# Nanobody variants against the RNA-binding protein YhbY

Target, ribosome assembly RNA-binding protein YhbY from Bacillota: MLNSKQRAALKSIASRMDAIFQIGKGGINENMCAAIADALEARELIKISVLDNSSEDVKEAARDMAAITDSEVVAVIGRKIILYKQAEKAENRRISLEI

Starting nanobody, numbered sequentially along the chain: EVQLVESGGGLVQPGGSLRLSCAASGRIFSFFPLAWYRQAPGKGRELVAGISYSGDTKYADSVKGRFTISRDNAKNTLYLQMNSLRPEDTAVYYCAALPFKAWEYIERVPENRGYWGQGTLVTVSS

In silico complex, binder last:
């Protein structure tokens, strides 16, 4: 579980990142879950955009996706979701070593 | 939040059948890998059967050909059809909704990962 210092560090890093996933009209689907899980293993920190045409509540989508991917919600900023998960493979651990 | 409630357990004679059900709450049930685990007295929790979000299945060797796992995403329900029951099948049976990556390690999922029901007792005795 992340402490306050770690959350602040992750927010700072994430502020410079682009969203690499979009949740649109169809909402959450199986391919998205797989892609997000893989991206978390590769990158440890990702940003997801909930598009205006989505019926998803942004905070609910954040909680759902974190539960599905066994990750933590770092922040919800507007319509952006920031997720963090320490990589399982040691060679993929980069951000988790810096926080 | 996902909540899981098992039902369908009971006392049955060897060779009998039971159908376990696991009712889930939550709108994302269909995206979780789902599984049945069991725990006999004095033993660790072991995998019985798992089913992925895409419908792929895994079974413990001890139950292959006798048990069938299935899911009905429209009803948010997981099932376990147990046929040809044996006394060694006696255990508390738990359903679980697991994180997506846990499918890769379903036989060794830590008990503090995912969502778990409270369990339903199955007793196979003459």
């Amino acid at each position: 579980m992340l402490n306050s210092k770690q959350r602040a560090a992750l927010k700072s890093i994430a502020s410079r990142m682009d969203a690499i996933f979009q949740i649109g009209k169809g909402g959450i689907n199986e391919n998205m879950c797989a892609a997000i899980a893989d991206a978390l293993e590769a990158r440890e920190l990702i940003k997801i955009s909930v598009l205006d045409n989505s019926s998803e509540d942004v905070k609910e989508a954040a909680r759902d996706m974190a539960a599905i991917t066994d990750s933590e919600v770092v922040a919800v900023i507007g319509r952006k979701i920031i997720l963090y998960k320490q990589a399982e493979k040691a060679e993929n651990r980069r951000i988790s070593l810096e926080i | 939040e996902v909540q899981l409630v098992e039902s369908g357990g009971g006392l049955v004679q060897p060779g009998g059948s039971l159908r376990l059900s696991c009712a889930a709450s939550g709108r994302i049930f269909s995206f979780f890998p789902l599984a049945w685990y069991r725990q006999a007295p004095g033993k660790g929790r072991e995998l019985v059967a798992g089913i992925s979000y895409s419908g792929d299945t895994k079974y413990a060797d001890s139950v292959k050909g006798r048990f069938t796992i299935s899911r009905d995403n429209a009803k948010n329900t997981l099932y376990l059809q147990m046929n040809s029951l044996r006394p060694e099948d006696t255990a508390v049976y738990y359903c679980a909704a697991l994180p997506f990556k846990a499918w890769e390690y379903i036989e060794r999922v830590p008990e503090n990962r995912g969502y778990w029901g409270q369990g339903t007792l199955v007793t196979v005795s003459s």

All structures and effects described here are computed predictions, with no laboratory measurement behind them.

1. Phe100Pro/Glu107Tyr is predicted to weaken binding relative to the starting design, the initial baseline. In CDR3, Phe100 rests against target Cys33, Ala34 and Ile68 and forms a backbone hydrogen bond with Ile68, while Glu107 has no lasting contact. The candidate cannot be placed reliably on the target. Proline may distort the backbone pairing, though the two mutations are not tested separately.

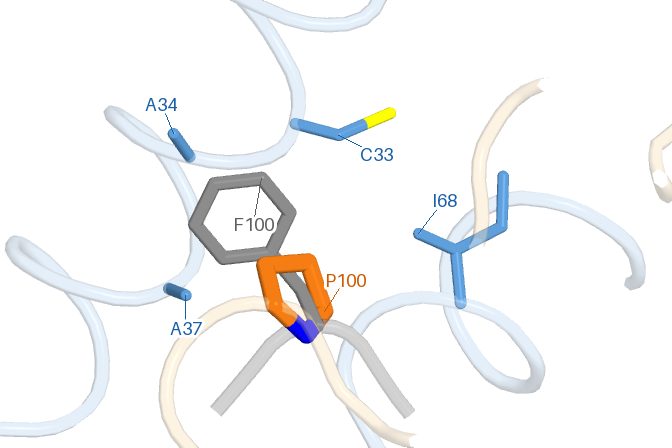
Phe100Pro, with the old side chain in gray, the new one in orange, and target Cys33, Ala34, Ala37 and Ile68 in blue. Each close-up shows one of several predicted models, with close polar atoms joined by dashes; the text goes by what most predictions agree on, which may be fewer bonds.

2. Phe32Val/Pro99Met is expected to hurt. In the baseline, Phe32 of CDR1 lies against target Ala67 and Ile68, and Pro99 of CDR3 meets target Asp70. Valine may be too short, or methionine may loosen a loop that proline holds in shape. No dependable model of the complex emerges to decide between these readings.

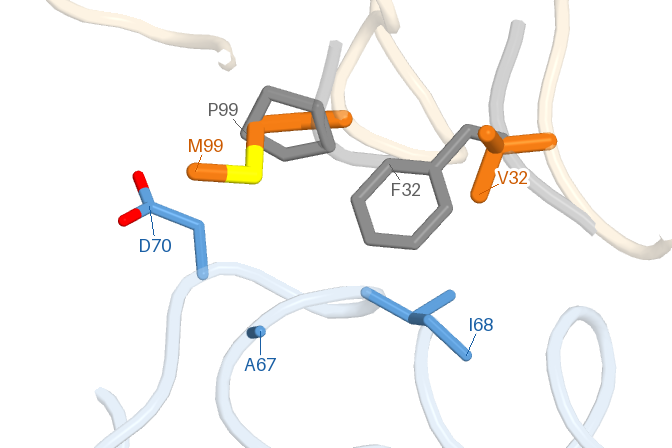
Phe32Val/Pro99Met beside target Ala67, Ile68 and Asp70.

3. Phe31Gly/Tyr115Arg is predicted to be harmful. Phe31 in CDR1 covers target Ile28, Asn29, Glu30, Cys33 and Ile68, and Tyr115 in CDR3 sits against target Ala67. Glycine removes a broadly engaged ring, while arginine brings a charge to a nonpolar contact. Either could explain why the candidate's position on the target becomes uncertain.

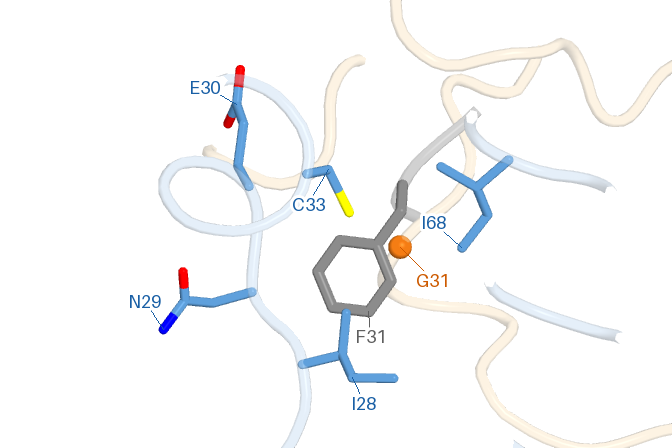
Phe31Gly with target Ile28, Asn29, Glu30, Cys33 and Ile68.

4. With Arg27Ile/Ile28Ser, both in CDR1, binding is predicted to weaken. Arg27 forms salt bridges with target Glu56, Glu60 and Asp64, and the binder's Ile28 leans on target Asp64 and Ile68. The pair removes both a positive charge facing an acidic patch and its hydrophobic neighbour. The resulting binding mode is unresolved, and either loss may be responsible.

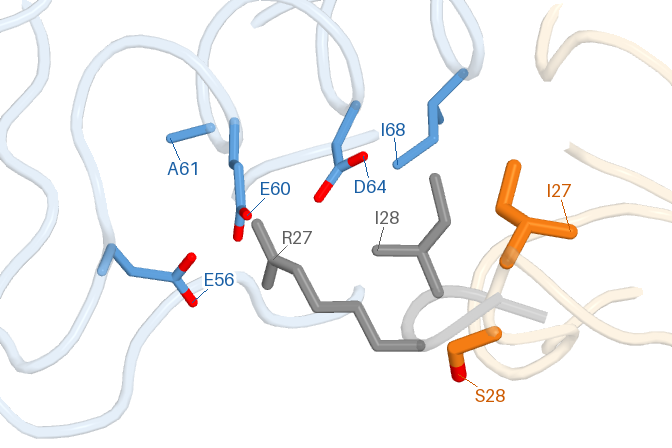
Arg27Ile/Ile28Ser overlaid on the baseline pose, with target Glu56, Glu60, Asp64 and Ile68.

5. Arg27Tyr/Tyr53Phe is expected to hurt binding. Tyrosine cannot replace the salt bridges from Arg27 to the acidic patch. In CDR2, Tyr53 lies against target Glu30, and phenylalanine keeps its ring but drops the hydroxyl. The lost charge seems the likelier cause, but this is an inference from chemistry, since the candidate has no reliable docked structure.

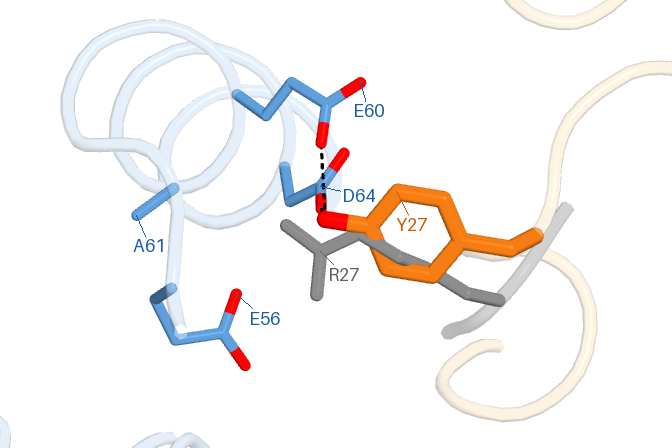
Arg27Tyr near target Glu56, Glu60, Ala61 and Asp64.

6. Phe32Leu is predicted to strengthen binding and becomes the baseline. Phenylalanine contacts target Ala67 and Ile68, whereas leucine keeps only Ile68. Elsewhere, binder Arg27 gains close contact with target Glu60, and binder Tyr115 loses its packing against target Ala67. A smaller aliphatic side chain may fit better beside Ile68 and let the neighbouring residues settle differently.

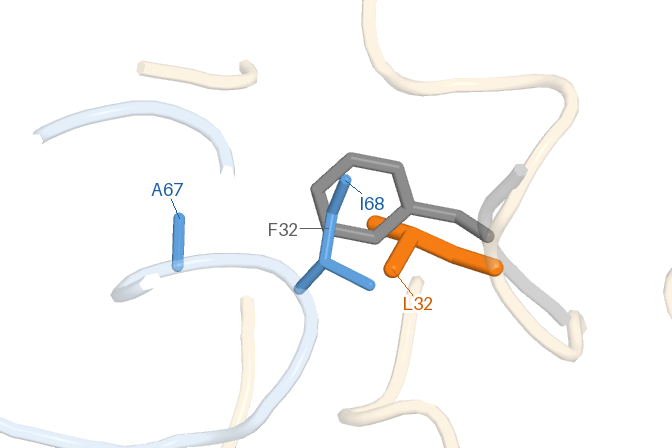
Phe32Leu next to target Ala67 and Ile68.

7. Leu32Trp is predicted to be harmful, so leucine stays. Tryptophan reaches both target Ala67 and Ile68, as phenylalanine does, but the binder's Ile28 loses its contact with Ile68. The large ring may crowd this part of CDR1. Both aromatic residues fare worse than leucine here despite touching more of the target.

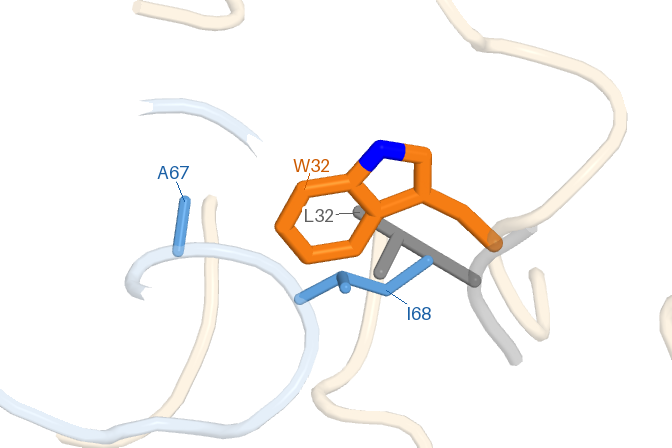
Leu32Trp alongside target Ala67 and Ile68.

8. Ile28Lys/Lys101Ile is predicted to weaken binding sharply. Binder Ile28 normally rests on target Asp64 and Ile68, while Lys101 in CDR3 lies along target Ala37 and forms a salt bridge with Asp38. The candidate has no well-defined placement. One mutation puts a charge at a partly hydrophobic contact and the other removes a charge pair, so both are plausible contributors.

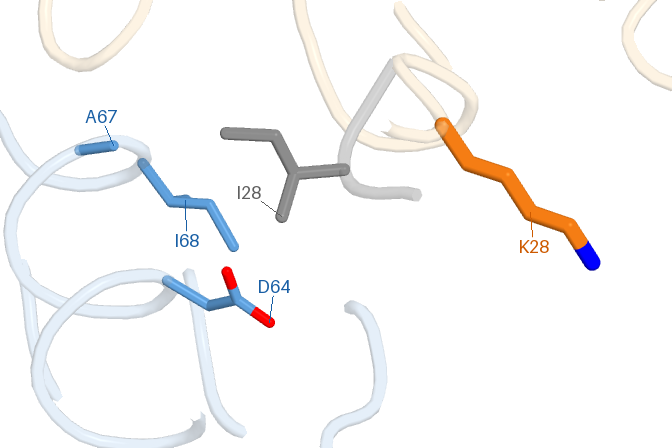
Ile28Lys superimposed on the baseline pose, with target Asp64, Ala67 and Ile68.

9. Pro99His is predicted to be harmless, but brings no clear gain and is not kept. Histidine sits against target Asp70 just as proline does. This suggests that CDR3 does not depend on proline's rigidity here and has room for a larger, polar side chain.

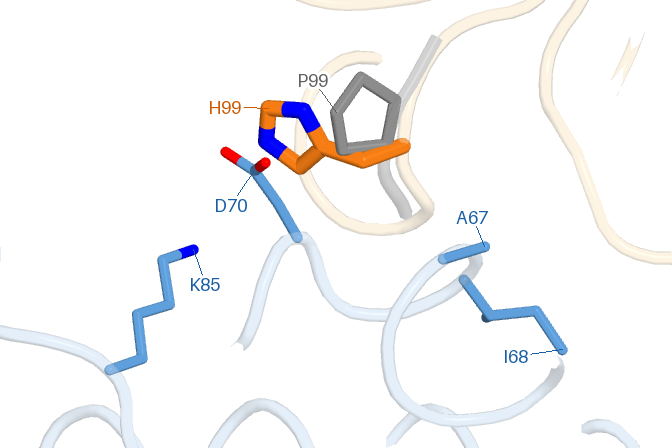
Pro99His with target Ala67, Ile68, Asp70 and Lys85.

10. Pro99Asp is expected to hurt, and proline remains in the baseline. Aspartate preserves the contact with target Asp70 but brings two negative charges close together. Since histidine is tolerated, repulsion is a better explanation than the loss of proline.

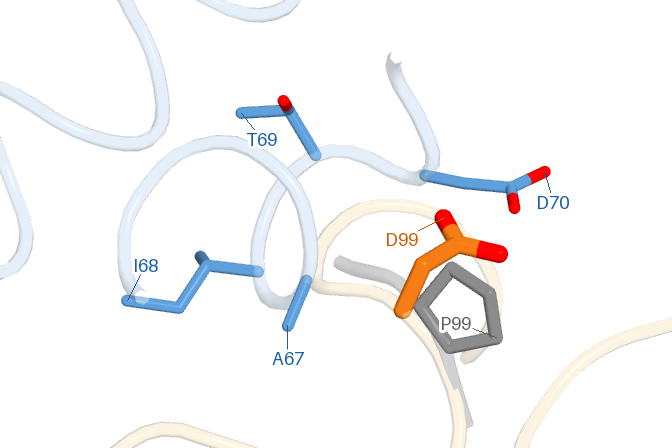
Pro99Asp with target Ala67, Ile68, Thr69 and Asp70.

11. For Arg27Met/Phe100Trp, the prediction is much weaker binding. Methionine retains a long side chain but cannot form arginine's salt bridges with target Glu56, Glu60 and Asp64. Tryptophan may be too bulky for the site that Phe100 occupies against target Cys33, Ala34 and Ile68. The modelled complex is too uncertain to show which matters more.

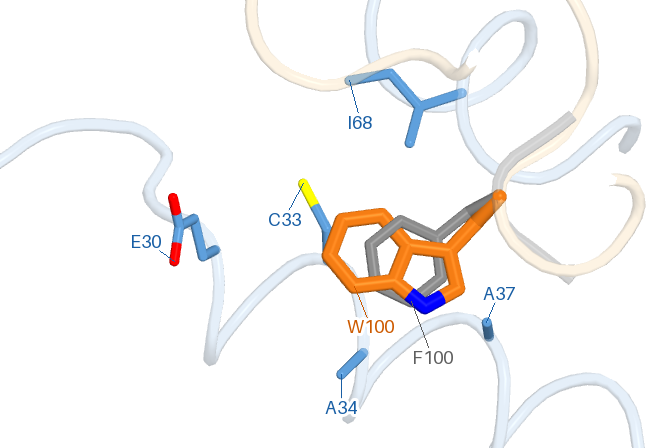
Phe100Trp among target Glu30, Cys33, Ala34, Ala37 and Ile68.

12. Glu104Asp leaves predicted binding about the same and is not carried forward. Neither residue at this CDR3 position makes a persistent contact with the target, and the shorter side chain keeps the charge. A salt bridge between binder Arg113 and target Glu88 disappears at no evident cost.

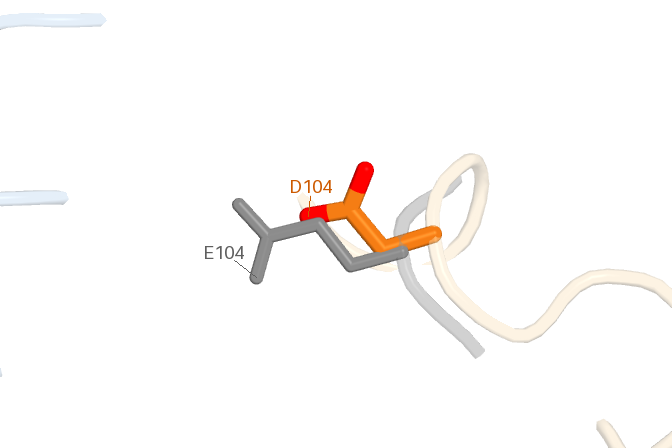
Glu104Asp, with no target residue near enough to be drawn.

13. Ser30Arg/Tyr115Trp is expected to help, and both mutations join the baseline. Tyr115 only grazes target Ala67, whereas tryptophan settles against it, perhaps because the larger ring spans the gap. In CDR1, Ser30 has no stable contact and arginine just brushes the target's Ile28. The clearer structural change is at position 115, but neither mutation can be credited alone.

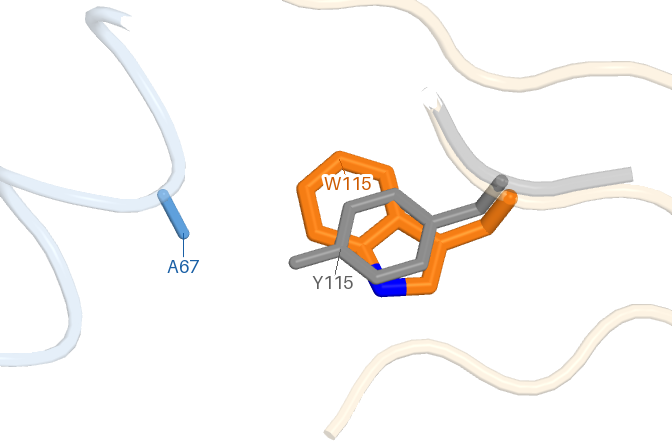
Tyr115Trp beside target Ala67.

14. Phe31Thr/Phe100Tyr is predicted to be very harmful. Threonine is probably too small to cover the surface under Phe31, which spans target Ile28, Asn29, Glu30, Cys33 and Ile68. Tyrosine adds a hydroxyl where Phe100 meets the largely nonpolar target Cys33, Ala34 and Ile68. With these adjoining contacts altered together, no trustworthy bound arrangement is found.

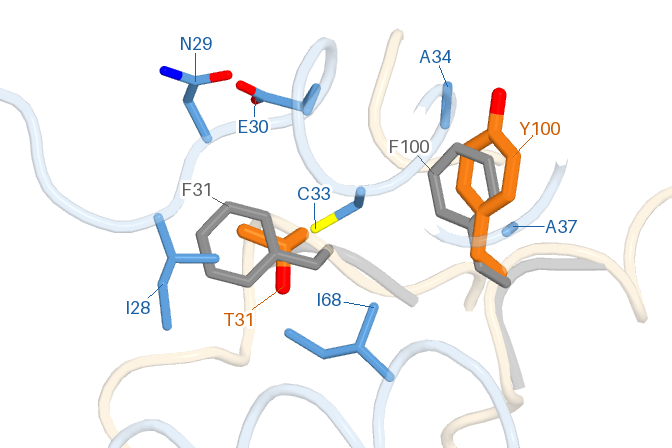
Phe31Thr/Phe100Tyr with target Ile28, Asn29, Glu30, Cys33, Ala34, Ala37 and Ile68.

15. Tyr53Pro/Phe100Leu is predicted to be helpful, and the pair is carried forward. Leu100 keeps the contacts with target Cys33 and Ala34 and the backbone hydrogen bond with Ile68, but gives up phenylalanine's packing against Ile68. Pro53 makes only glancing contact with target Glu30, where tyrosine lies closely against it. These reduced contacts do not explain the gain, though an easier fit for leucine or a stiffer CDR2 might.

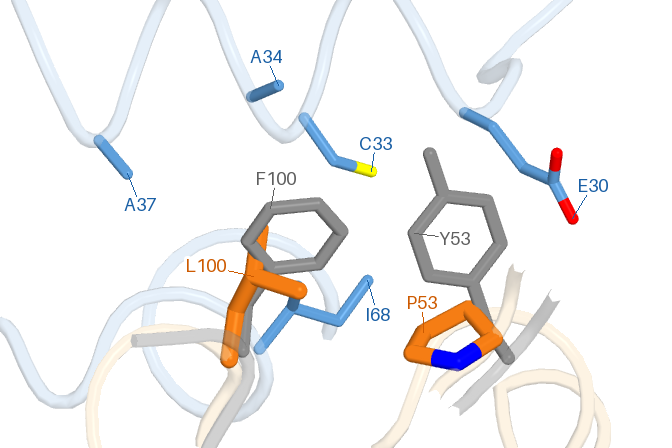
Tyr53Pro/Phe100Leu near target Glu30, Cys33, Ala34, Ala37 and Ile68.

16. Lys101Ala/Arg113Lys is expected to make little difference, and the baseline stands. Alanine loses the contact with target Ala37 and the salt bridge with Asp38, and only skims target Lys85. Also in CDR3, Lys113 maintains arginine's salt bridge with target Asp70 and lies closely against that residue. Either the Lys101 contacts are dispensable or the second mutation offsets their loss.

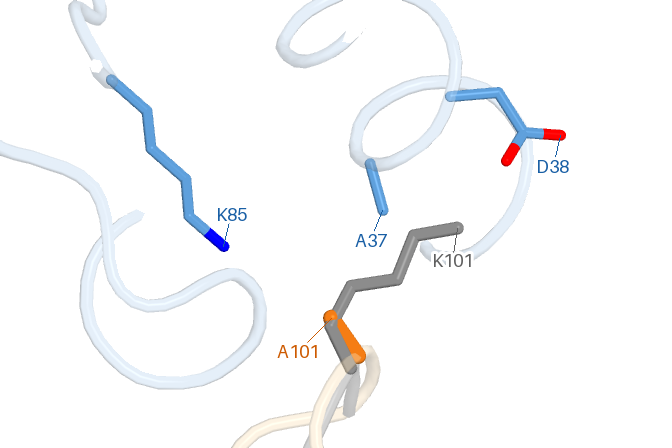
Lys101Ala with target Ala37, Asp38 and Lys85.

The best design overall is candidate 15, which carries Ser30Arg/Phe32Leu/Tyr53Pro/Phe100Leu/Tyr115Trp. It is predicted to bind far better than the starting design, and its interface is modelled with confidence.

Final sequence: EVQLVESGGGLVQPGGSLRLSCAASGRIFRFLPLAWYRQAPGKGRELVAGISPSGDTKYADSVKGRFTISRDNAKNTLYLQMNSLRPEDTAVYYCAALPLKAWEYIERVPENRGWWGQGTLVTVSS

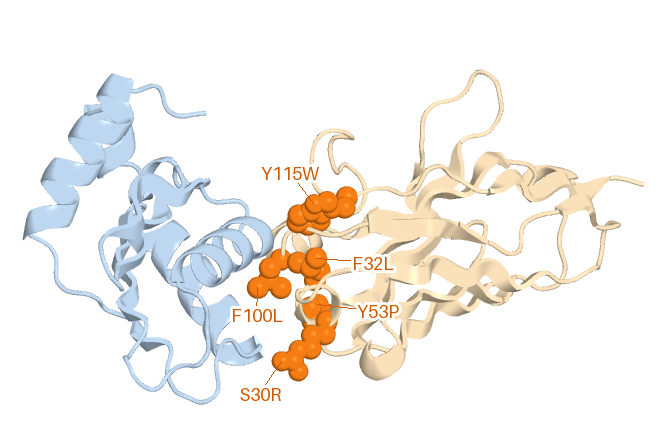
The whole final complex, with the target in pale blue, the binder in pale orange and the side chains that differ from the start as orange spheres.

The predictions favor a binder that covers the nonpolar helical surface around target Cys33, Ala34, Ala67 and Ile68 with hydrophobic residues from CDR1 and CDR3. In the best design these are binder Ile28, the broadly engaged Phe31, Leu32, Leu100 with its backbone hydrogen bond to target Ile68, and Trp115. Size matters as well as hydrophobicity. Single mutations show that position 32 prefers leucine to phenylalanine or tryptophan, while support for the other hydrophobic choices comes from contacts and paired mutations.

Around this core, the predictions favor positive charge facing the target's acidic residues. Binder Arg27 pairs with target Glu56 and Asp64 in the final model, and every candidate that replaces it fares worse, although each has a second mutation. Either arginine or lysine at binder position 113 can pair with target Asp70, while the bridge from binder Lys101 to target Asp38 may be optional.

The clearest things to avoid in the binder are a bulky aromatic at position 32 and a negative charge at 99, where proline or histidine serves. On the less direct evidence of paired mutations, the predictions also disfavor an uncharged residue at 27, a polar or charged one at 28, a small one at 31, and proline, tyrosine or tryptophan at 100.